# Substitutions in a nanobody against RusA

The target is the Holliday junction resolvase RusA from Paracoccaceae.

Target sequence: MIVARIILPWPPSNLSPNGSQKGLRGKRASARAYKATCAAIMREKGRAVQKLPAGAVVERVTLTYCPPPRVRLNGYDFDNMGKRMKQGLDALAEAIGVDDGEWLELLQKRGERCRDGAVIVEIEVGE

Starting nanobody, numbered sequentially: EVQLVESGGGLVQAGGSLRLSCVASGITLSLHVMAWYRQPPGNERDWVATIFQRKIKYADSVKGRFTVSRDNAKNTLYLQMNSLEPEDTATYYCWDEDNKIWGQGTLVTVSS

Predicted complex (target, then binder):
Amino acid sequence: MIVARIILPWPPSNLSPNGSQKGLRGKRASARAYKATCAAIMREKGRAVQKLPAGAVVERVTLTYCPPPRVRLNGYDFDNMGKRMKQGLDALAEAIGVDDGEWLELLQKRGERCRDGAVIVEIEVGE
Amino acid sequence: EVQLVESGGGLVQAGGSLRLSCVASGITLSLHVMAWYRQPPGNERDWVATIFQRKIKYADSVKGRFTVSRDNAKNTLYLQMNSLEPEDTATYYCWDEDNKIWGQGTLVTVSS
């Protein structure tokens, strides 16, 4: 059963593994800012992501990548995007109270492009 | 302030066709689960179709006759209704499942 659908912003490109040594400080700052933004979205009144009941099983988390128009296909491959989304998924794990190491499935999909880019996150829970 | 505005309803003879539009503001349609519902006179609101990204589902009663599409540049959802029957007479509503918001509706009347 899908218990939440969250629209997260397109992650900064400097969260890619291809960063230089000089980019490490900016990469950490971008990672912290992205996590904070995702957490704030998850706390938004009227749409807050709820902590799951104790013992709840996260069967699947689905990430649908909806790139902005200028991002080429090889600029958002699944491996790269998985790494860039780490902080968004950390925010999600904290919000629902279930560590991502316990999620049974992580599914990545390509979605339709949109003006600013987005990552749609869906959470499916078993009983 | 999310708003959904339906249009394109009217009177049509059985066997005819009609295209409804739902113009959205305050959201990007492709990122939301969107649906068409209809409310026949004096009856409950019935699910017609749902669209999310490239996935579309239809109620059995409309499969093969109705088609949902979306124009992302116009932020507009469409319902193409073909082979209309008198039982398709209803007020048709656009629904944003994620925000729980209805449009105002557009009336479709199918005469025999």

All structures and binding effects are computed rather than measured, and may be mistaken.

## Step 1: Q53G/R54K

Here Q53G/R54K sharply lowers predicted binding relative to the template, the best design so far. In the binder's CDR2, Gln53 hydrogen-bonds to the backbone of target Glu112 and Arg54 to that of target Arg110. The variant cannot be placed reliably, perhaps because glycine has no side chain and lysine offers fewer bonding geometries than arginine. The starting design remains the template.

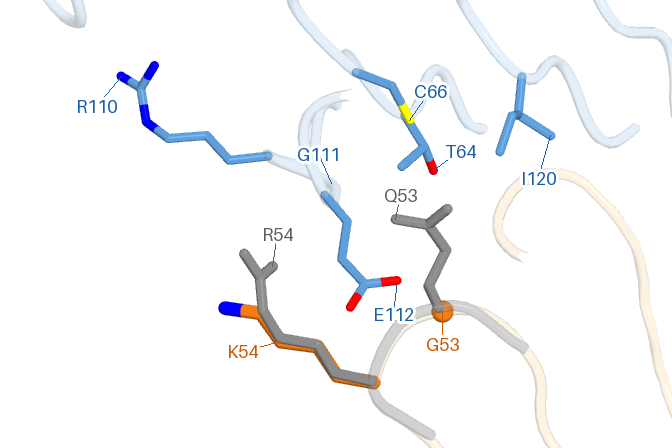
Q53G/R54K laid onto the template's pose near target Arg110 and Glu112, with old side chains gray, new ones orange and target residues blue. Only one of the repeated predictions is pictured each time, with dashes for its possible hydrogen bonds; a bond that most other predictions lack is treated as absent in the text.

## Step 2: R54F/N99Y

Predicted binding after R54F/N99Y is about the same. Binder Phe54 gives up the backbone bond but lies against target Gly111 and Glu112, while in CDR3 Tyr99 trades a hydrogen bond to target Arg47 for packing. Binder Asn72 gains a hydrogen bond to target Glu112. Gains and losses apparently cancel, and the template stands.

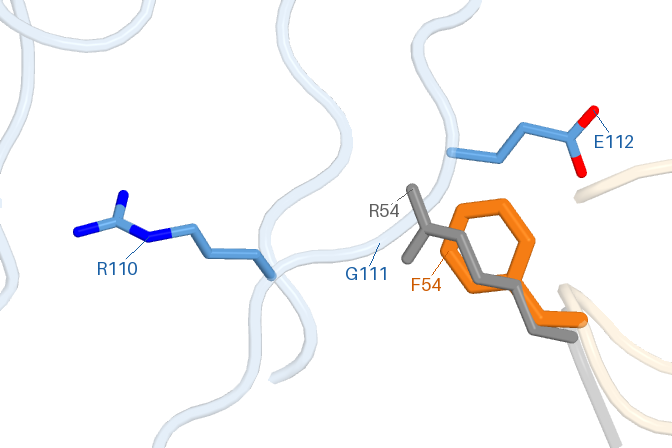
R54F beside target Arg110, Gly111 and Glu112.

## Step 3: L31I/R54T

The computed affinity conferred by L31I/R54T trails the template's by far. Leu31, in the binder's CDR1, occupies a hydrophobic patch formed by target Ile7, Cys66, Cys114, Ala118 and Ile120. Isoleucine, branching nearer the backbone, misses Ala118, and the short binder Thr54 only grazes target Glu112. Either loss could be responsible.

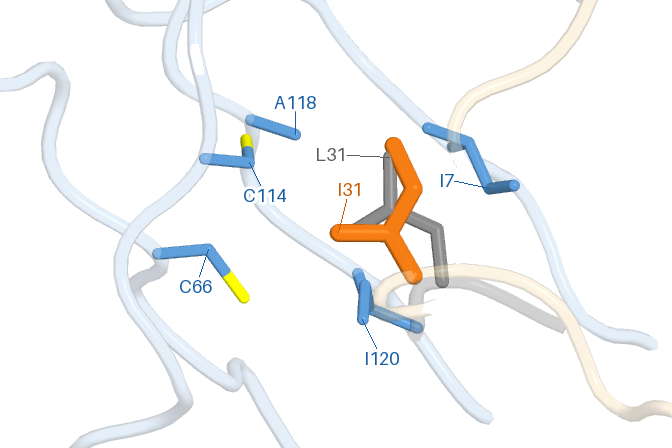
L31I among target Ile7, Cys66, Cys114, Ala118 and Ile120.

## Step 4: S30K/L31P

The modelled interface for S30K/L31P is much worse than the template's, and no dependable pose emerges. Binder Ser30 has little contact to lose, but proline removes the neighboring leucine side chain and may distort CDR1. The two effects cannot be separated.

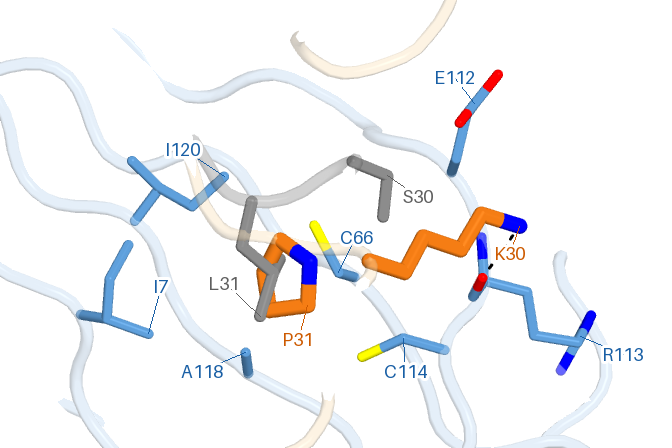
S30K/L31P near target Ile7, Glu112 and Cys114.

## Step 5: T28A/L31F

With T28A/L31F, the binder is expected to bind far less avidly. Its Ala28 loses a faint contact with target Cys114, and its Phe31 misses target Cys66. Binder Arg54 shifts its backbone bond from target Arg110 to Gly111 and leaves Glu112, suggesting that changes in CDR1 disturb CDR2.

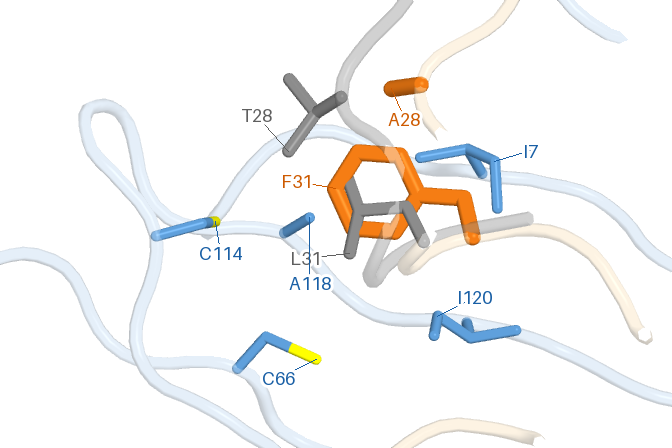
T28A/L31F near target Ile7, Cys66 and Cys114.

## Step 6: L31I/Q53S

L31I/Q53S is predicted to be strongly unfavorable. Binder Ile31 gains a backbone hydrogen bond to target Arg5 but keeps only the cysteines of the hydrophobic patch. Binder Ser53 scarcely reaches target Glu112, and its neighbors Phe52 and Arg54 also lose contacts. New packing by binder Thr28 and Asp98 evidently does not compensate.

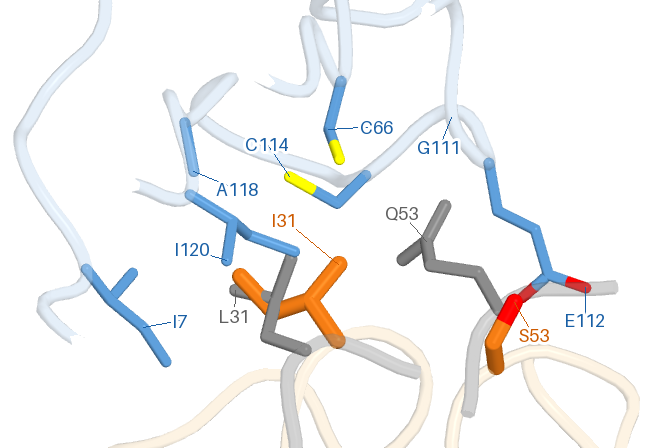
L31I/Q53S near target Cys66, Glu112 and Cys114.

## Step 7: S30T/F52W

Here S30T/F52W greatly lowers predicted binding. Binder Thr30 gains packing against target Glu112. However, where CDR2's Phe52 spans target Arg5, Ile120 and Glu122, tryptophan retains only Ile120. Binder Val33 and Gln53 lose packing too, as though the larger ring holds the surfaces apart.

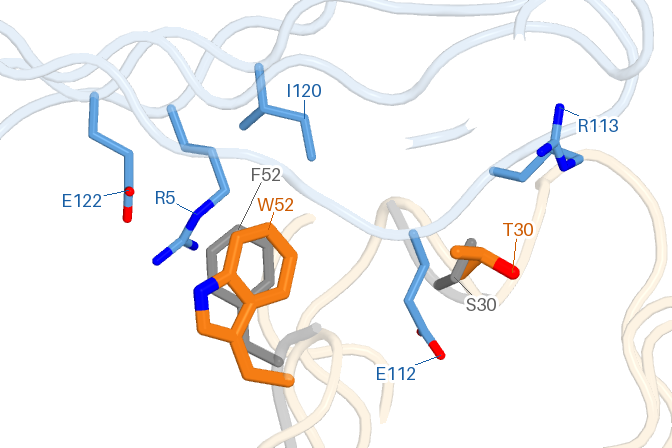
S30T/F52W near target Arg5, Glu112 and Ile120.

## Step 8: L31D/Q53N

Computed binding after L31D/Q53N is far weaker, with no settled pose. Binder Asp31 would bring a charge into the hydrophobic patch, while Asn53, a carbon shorter than glutamine, may fall short of the target backbone.

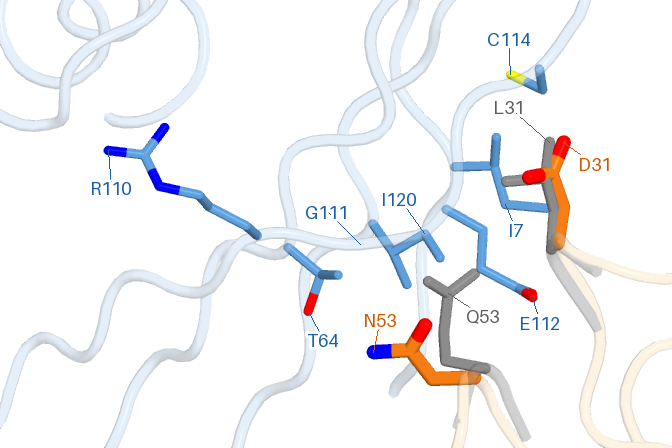
L31D/Q53N laid onto the template's pose near target Ile7, Glu112 and Ile120.

## Step 9: F52S/R54L

The predicted affinity conferred by F52S/R54L falls far below the template's. The variant's placement is uncertain, but serine removes the binder's ring from target Arg5, Ile120 and Glu122, and a leucine side chain cannot hydrogen-bond to target Arg110.

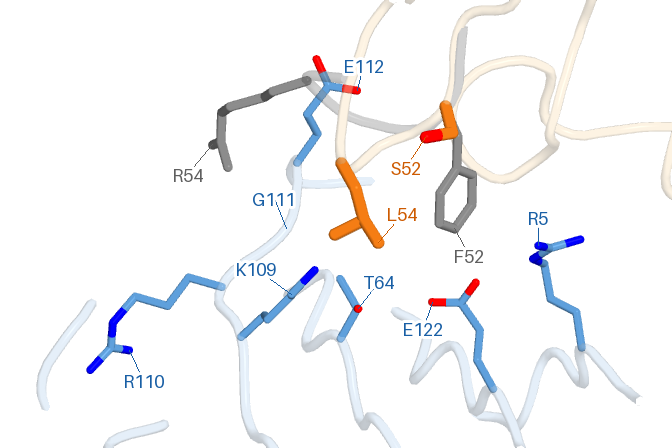
F52S/R54L laid onto the template's pose near target Arg5, Arg110 and Glu122.

## Step 10: L31F/Q53L

For L31F/Q53L, the modelled interface is much poorer than the template's, and its geometry is unresolved. Binder Leu53 lacks the amide that bonds to target Glu112, and Phe31 may be too bulky for the patch.

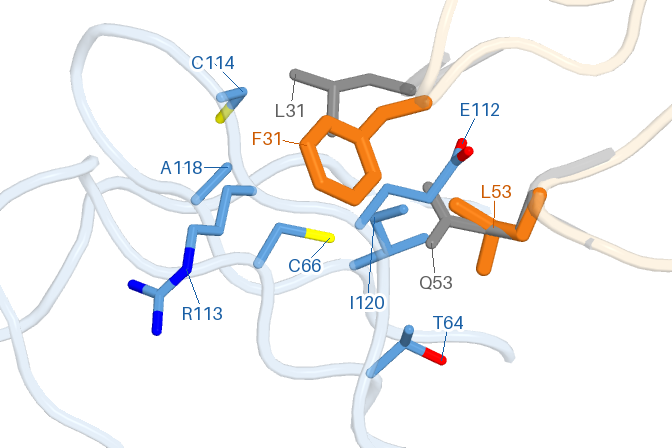
L31F/Q53L laid onto the template's pose near target Cys66, Glu112 and Ile120.

## Step 11: F52W/D98N

With F52W/D98N, the binder is expected to hold the target far less tightly. Its Trp52 again contacts only target Ile120. In CDR3, neutral Asn98 cannot keep the salt bridge that Asp98 makes with target Arg5, so both substitutions withdraw from the same arginine.

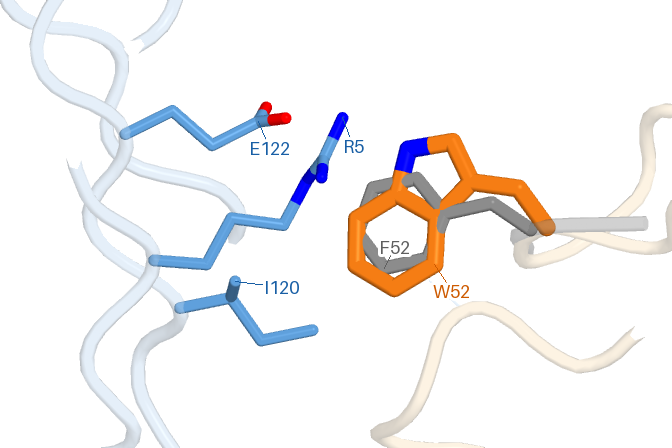
F52W beside target Arg5, Ile120 and Glu122.

## Step 12: H32E/I56L

H32E/I56L is predicted to be favorable. In the binder's CDR1, His32 merely brushes target Ile7, whereas Glu32 forms a salt bridge with target Arg47. Binder Asp98 now pairs with that arginine too. Binder position 56 makes no steady contact before or after, so charge pairing is the likelier explanation, though it is not tested alone. This variant becomes the template.

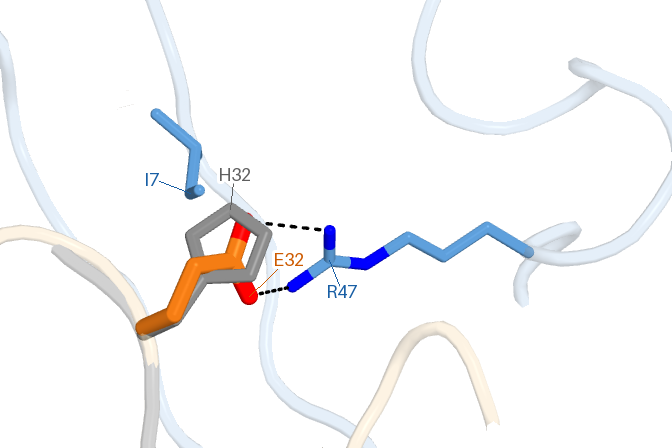
H32E beside target Ile7 and Arg47.

## Step 13: R54W/N99W

Here R54W/N99W lowers predicted binding. Binder Trp54 rests on target Glu112, and binder Trp99 on target Gly46 and Arg47, but both positions lose their hydrogen bonds. The added surface seems not to repay that loss.

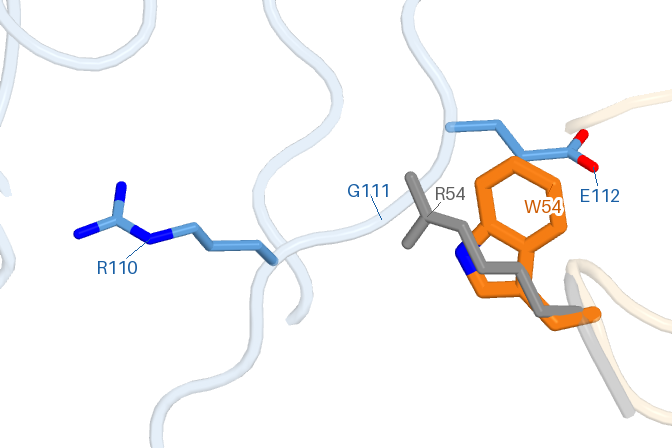
R54W beside target Arg110, Gly111 and Glu112.

## Step 14: F52Y/R54S

Modelled binding after F52Y/R54S is much weaker. Binder Tyr52 loses target Glu122, binder Ser54 hardly meets target Glu112, and the salt bridge from binder Asp98 to target Arg47 disappears. Both the added ring hydroxyl and the shortened side chain may contribute.

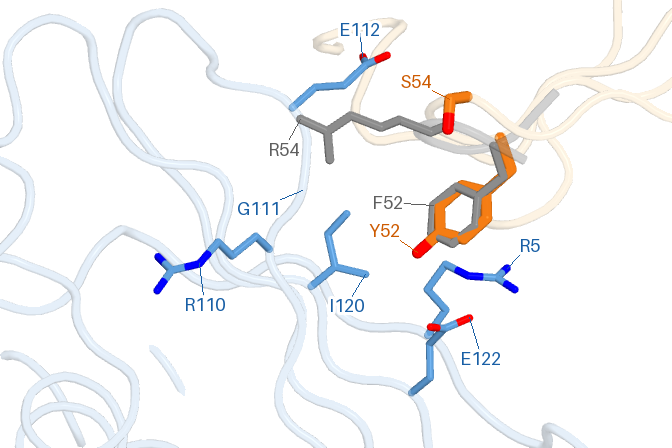
F52Y/R54S near target Arg5, Glu112 and Glu122.

## Step 15: L31Y/E32W

The computed affinity conferred by L31Y/E32W lags far behind the template's. Binder Tyr31 misses target Cys66 and Ile120. Binder Trp32 finds target Arg5 and Ile7, but the salt bridges to target Arg47 vanish. Aromatic bulk appears a poor exchange for close fit and complementary charge.

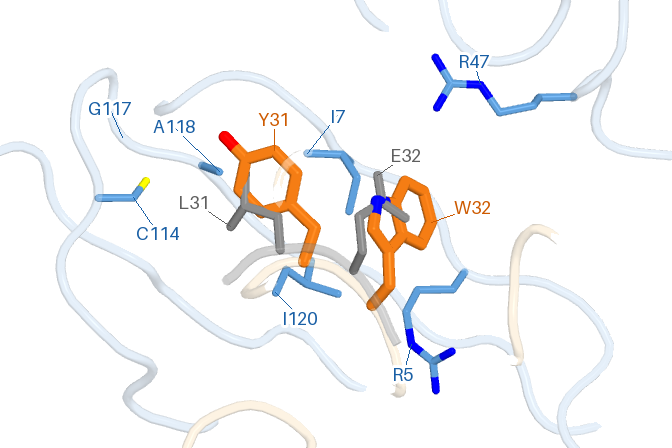
L31Y/E32W near target Arg5, Ile7 and Arg47.

## Step 16: Q53F/N99Q

The predicted interface for Q53F/N99Q is far worse than the template's, with no trustworthy pose. Binder Gln99 keeps an amide on a longer arm, while Phe53 has no side-chain donor for the backbone of target Glu112 and may crowd the site.

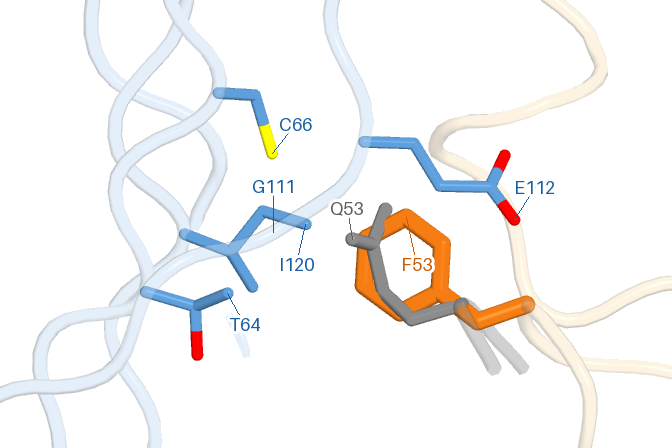
Q53F near target Cys66, Glu112 and Ile120.

## Step 17: Q53V/R54S

With Q53V/R54S, the binder is expected to bind much less avidly. No clear pose results, plausibly because both long CDR2 side chains that reach the backbone of target Arg110 and Glu112 are cut short.

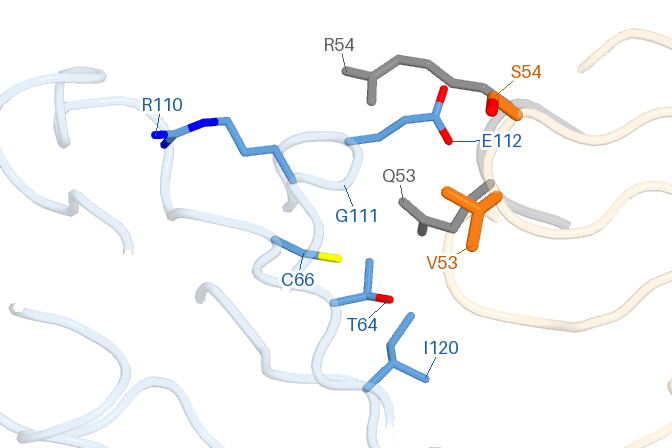
Q53V/R54S laid onto the template's pose near target Arg110 and Glu112.

## Step 18: S30N/N99Y

S30N/N99Y has a favorable computed effect on binding. Where binder Ser30 only skims the target, Asn30 hydrogen-bonds to the backbone of target Arg113. Binder Tyr99 exchanges the hydrogen bond to target Arg47 for one to target Glu44 and packs against both. N99Y brings no net gain in step 2, with a different partner and template, so neither substitution can take sole credit. Both enter the template.

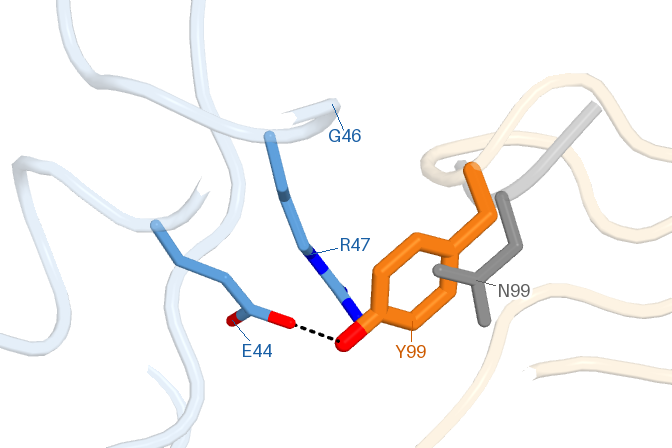
N99Y beside target Glu44, Gly46 and Arg47.

## Step 19: R54K/Y99K

Here R54K/Y99K sharply lowers predicted binding. Binder Lys54 packs against target Glu112, which is all that Arg54 does in this template. Binder Lys99, however, abandons target Glu44 and sets a positive charge near target Arg47, a probable repulsion. Binder Phe52 and Asp98 also lose packing, and the template is kept.

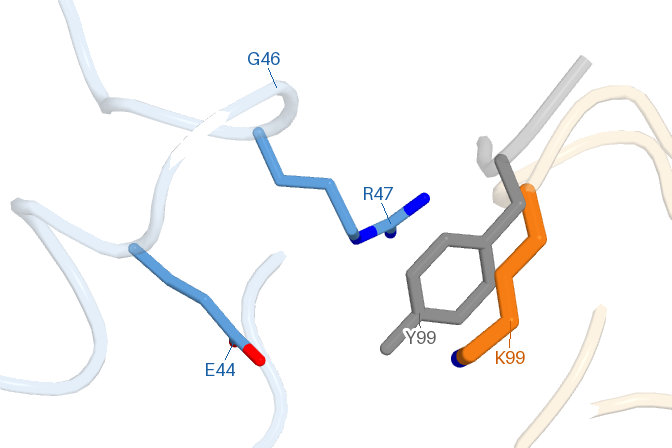
Y99K beside target Glu44, Gly46 and Arg47.

## The design with S30N/H32E/I56L/N99Y

The best design overall comes from step 18 and is predicted to bind far better than the start, with a confidently modelled interface.

Final sequence: EVQLVESGGGLVQAGGSLRLSCVASGITLNLEVMAWYRQPPGNERDWVATIFQRKLKYADSVKGRFTVSRDNAKNTLYLQMNSLEPEDTATYYCWDEDYKIWGQGTLVTVSS

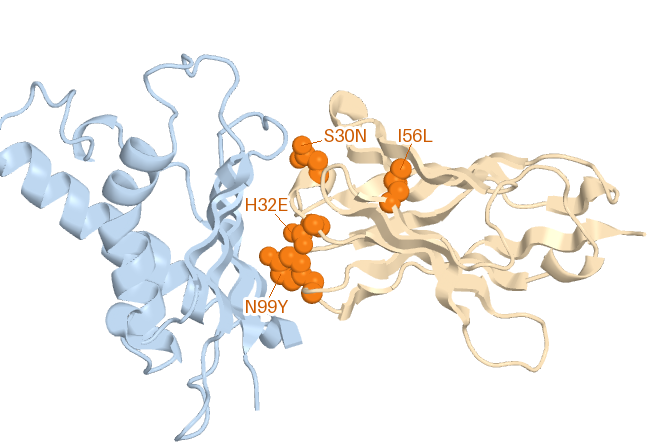
The final complex, with the target pale blue, the binder pale orange and the S30N/H32E/I56L/N99Y side chains as orange spheres.

## What RusA asks of a binder

The predictions favor a closely fitted hydrophobic center, with binder Leu31 in the patch around target Cys66 and Ile120, and binder Phe52 across target Arg5, Ile120 and Glu122. Beside it, they favor amides at binder positions 30 and 53 that reach the backbone of target Arg113 and Glu112, respectively. Binder position 54 appears to need enough length to cover target Glu112, as arginine has, though phenylalanine is tolerated in one pairing. Target Arg5 and Arg47 are well met by acids, binder Asp98 and Glu32, while binder Tyr99 offers a ring to target Arg47 and a hydrogen bond to target Glu44.

The predictions disfavor variants that reshape binder Leu31 or Phe52, even conservatively, replace its Gln53, put a small residue at 54, remove its acids at 32 or 98, or place a positive charge at 99. Because the substitutions all come in pairs, these preferences for single positions remain inferences.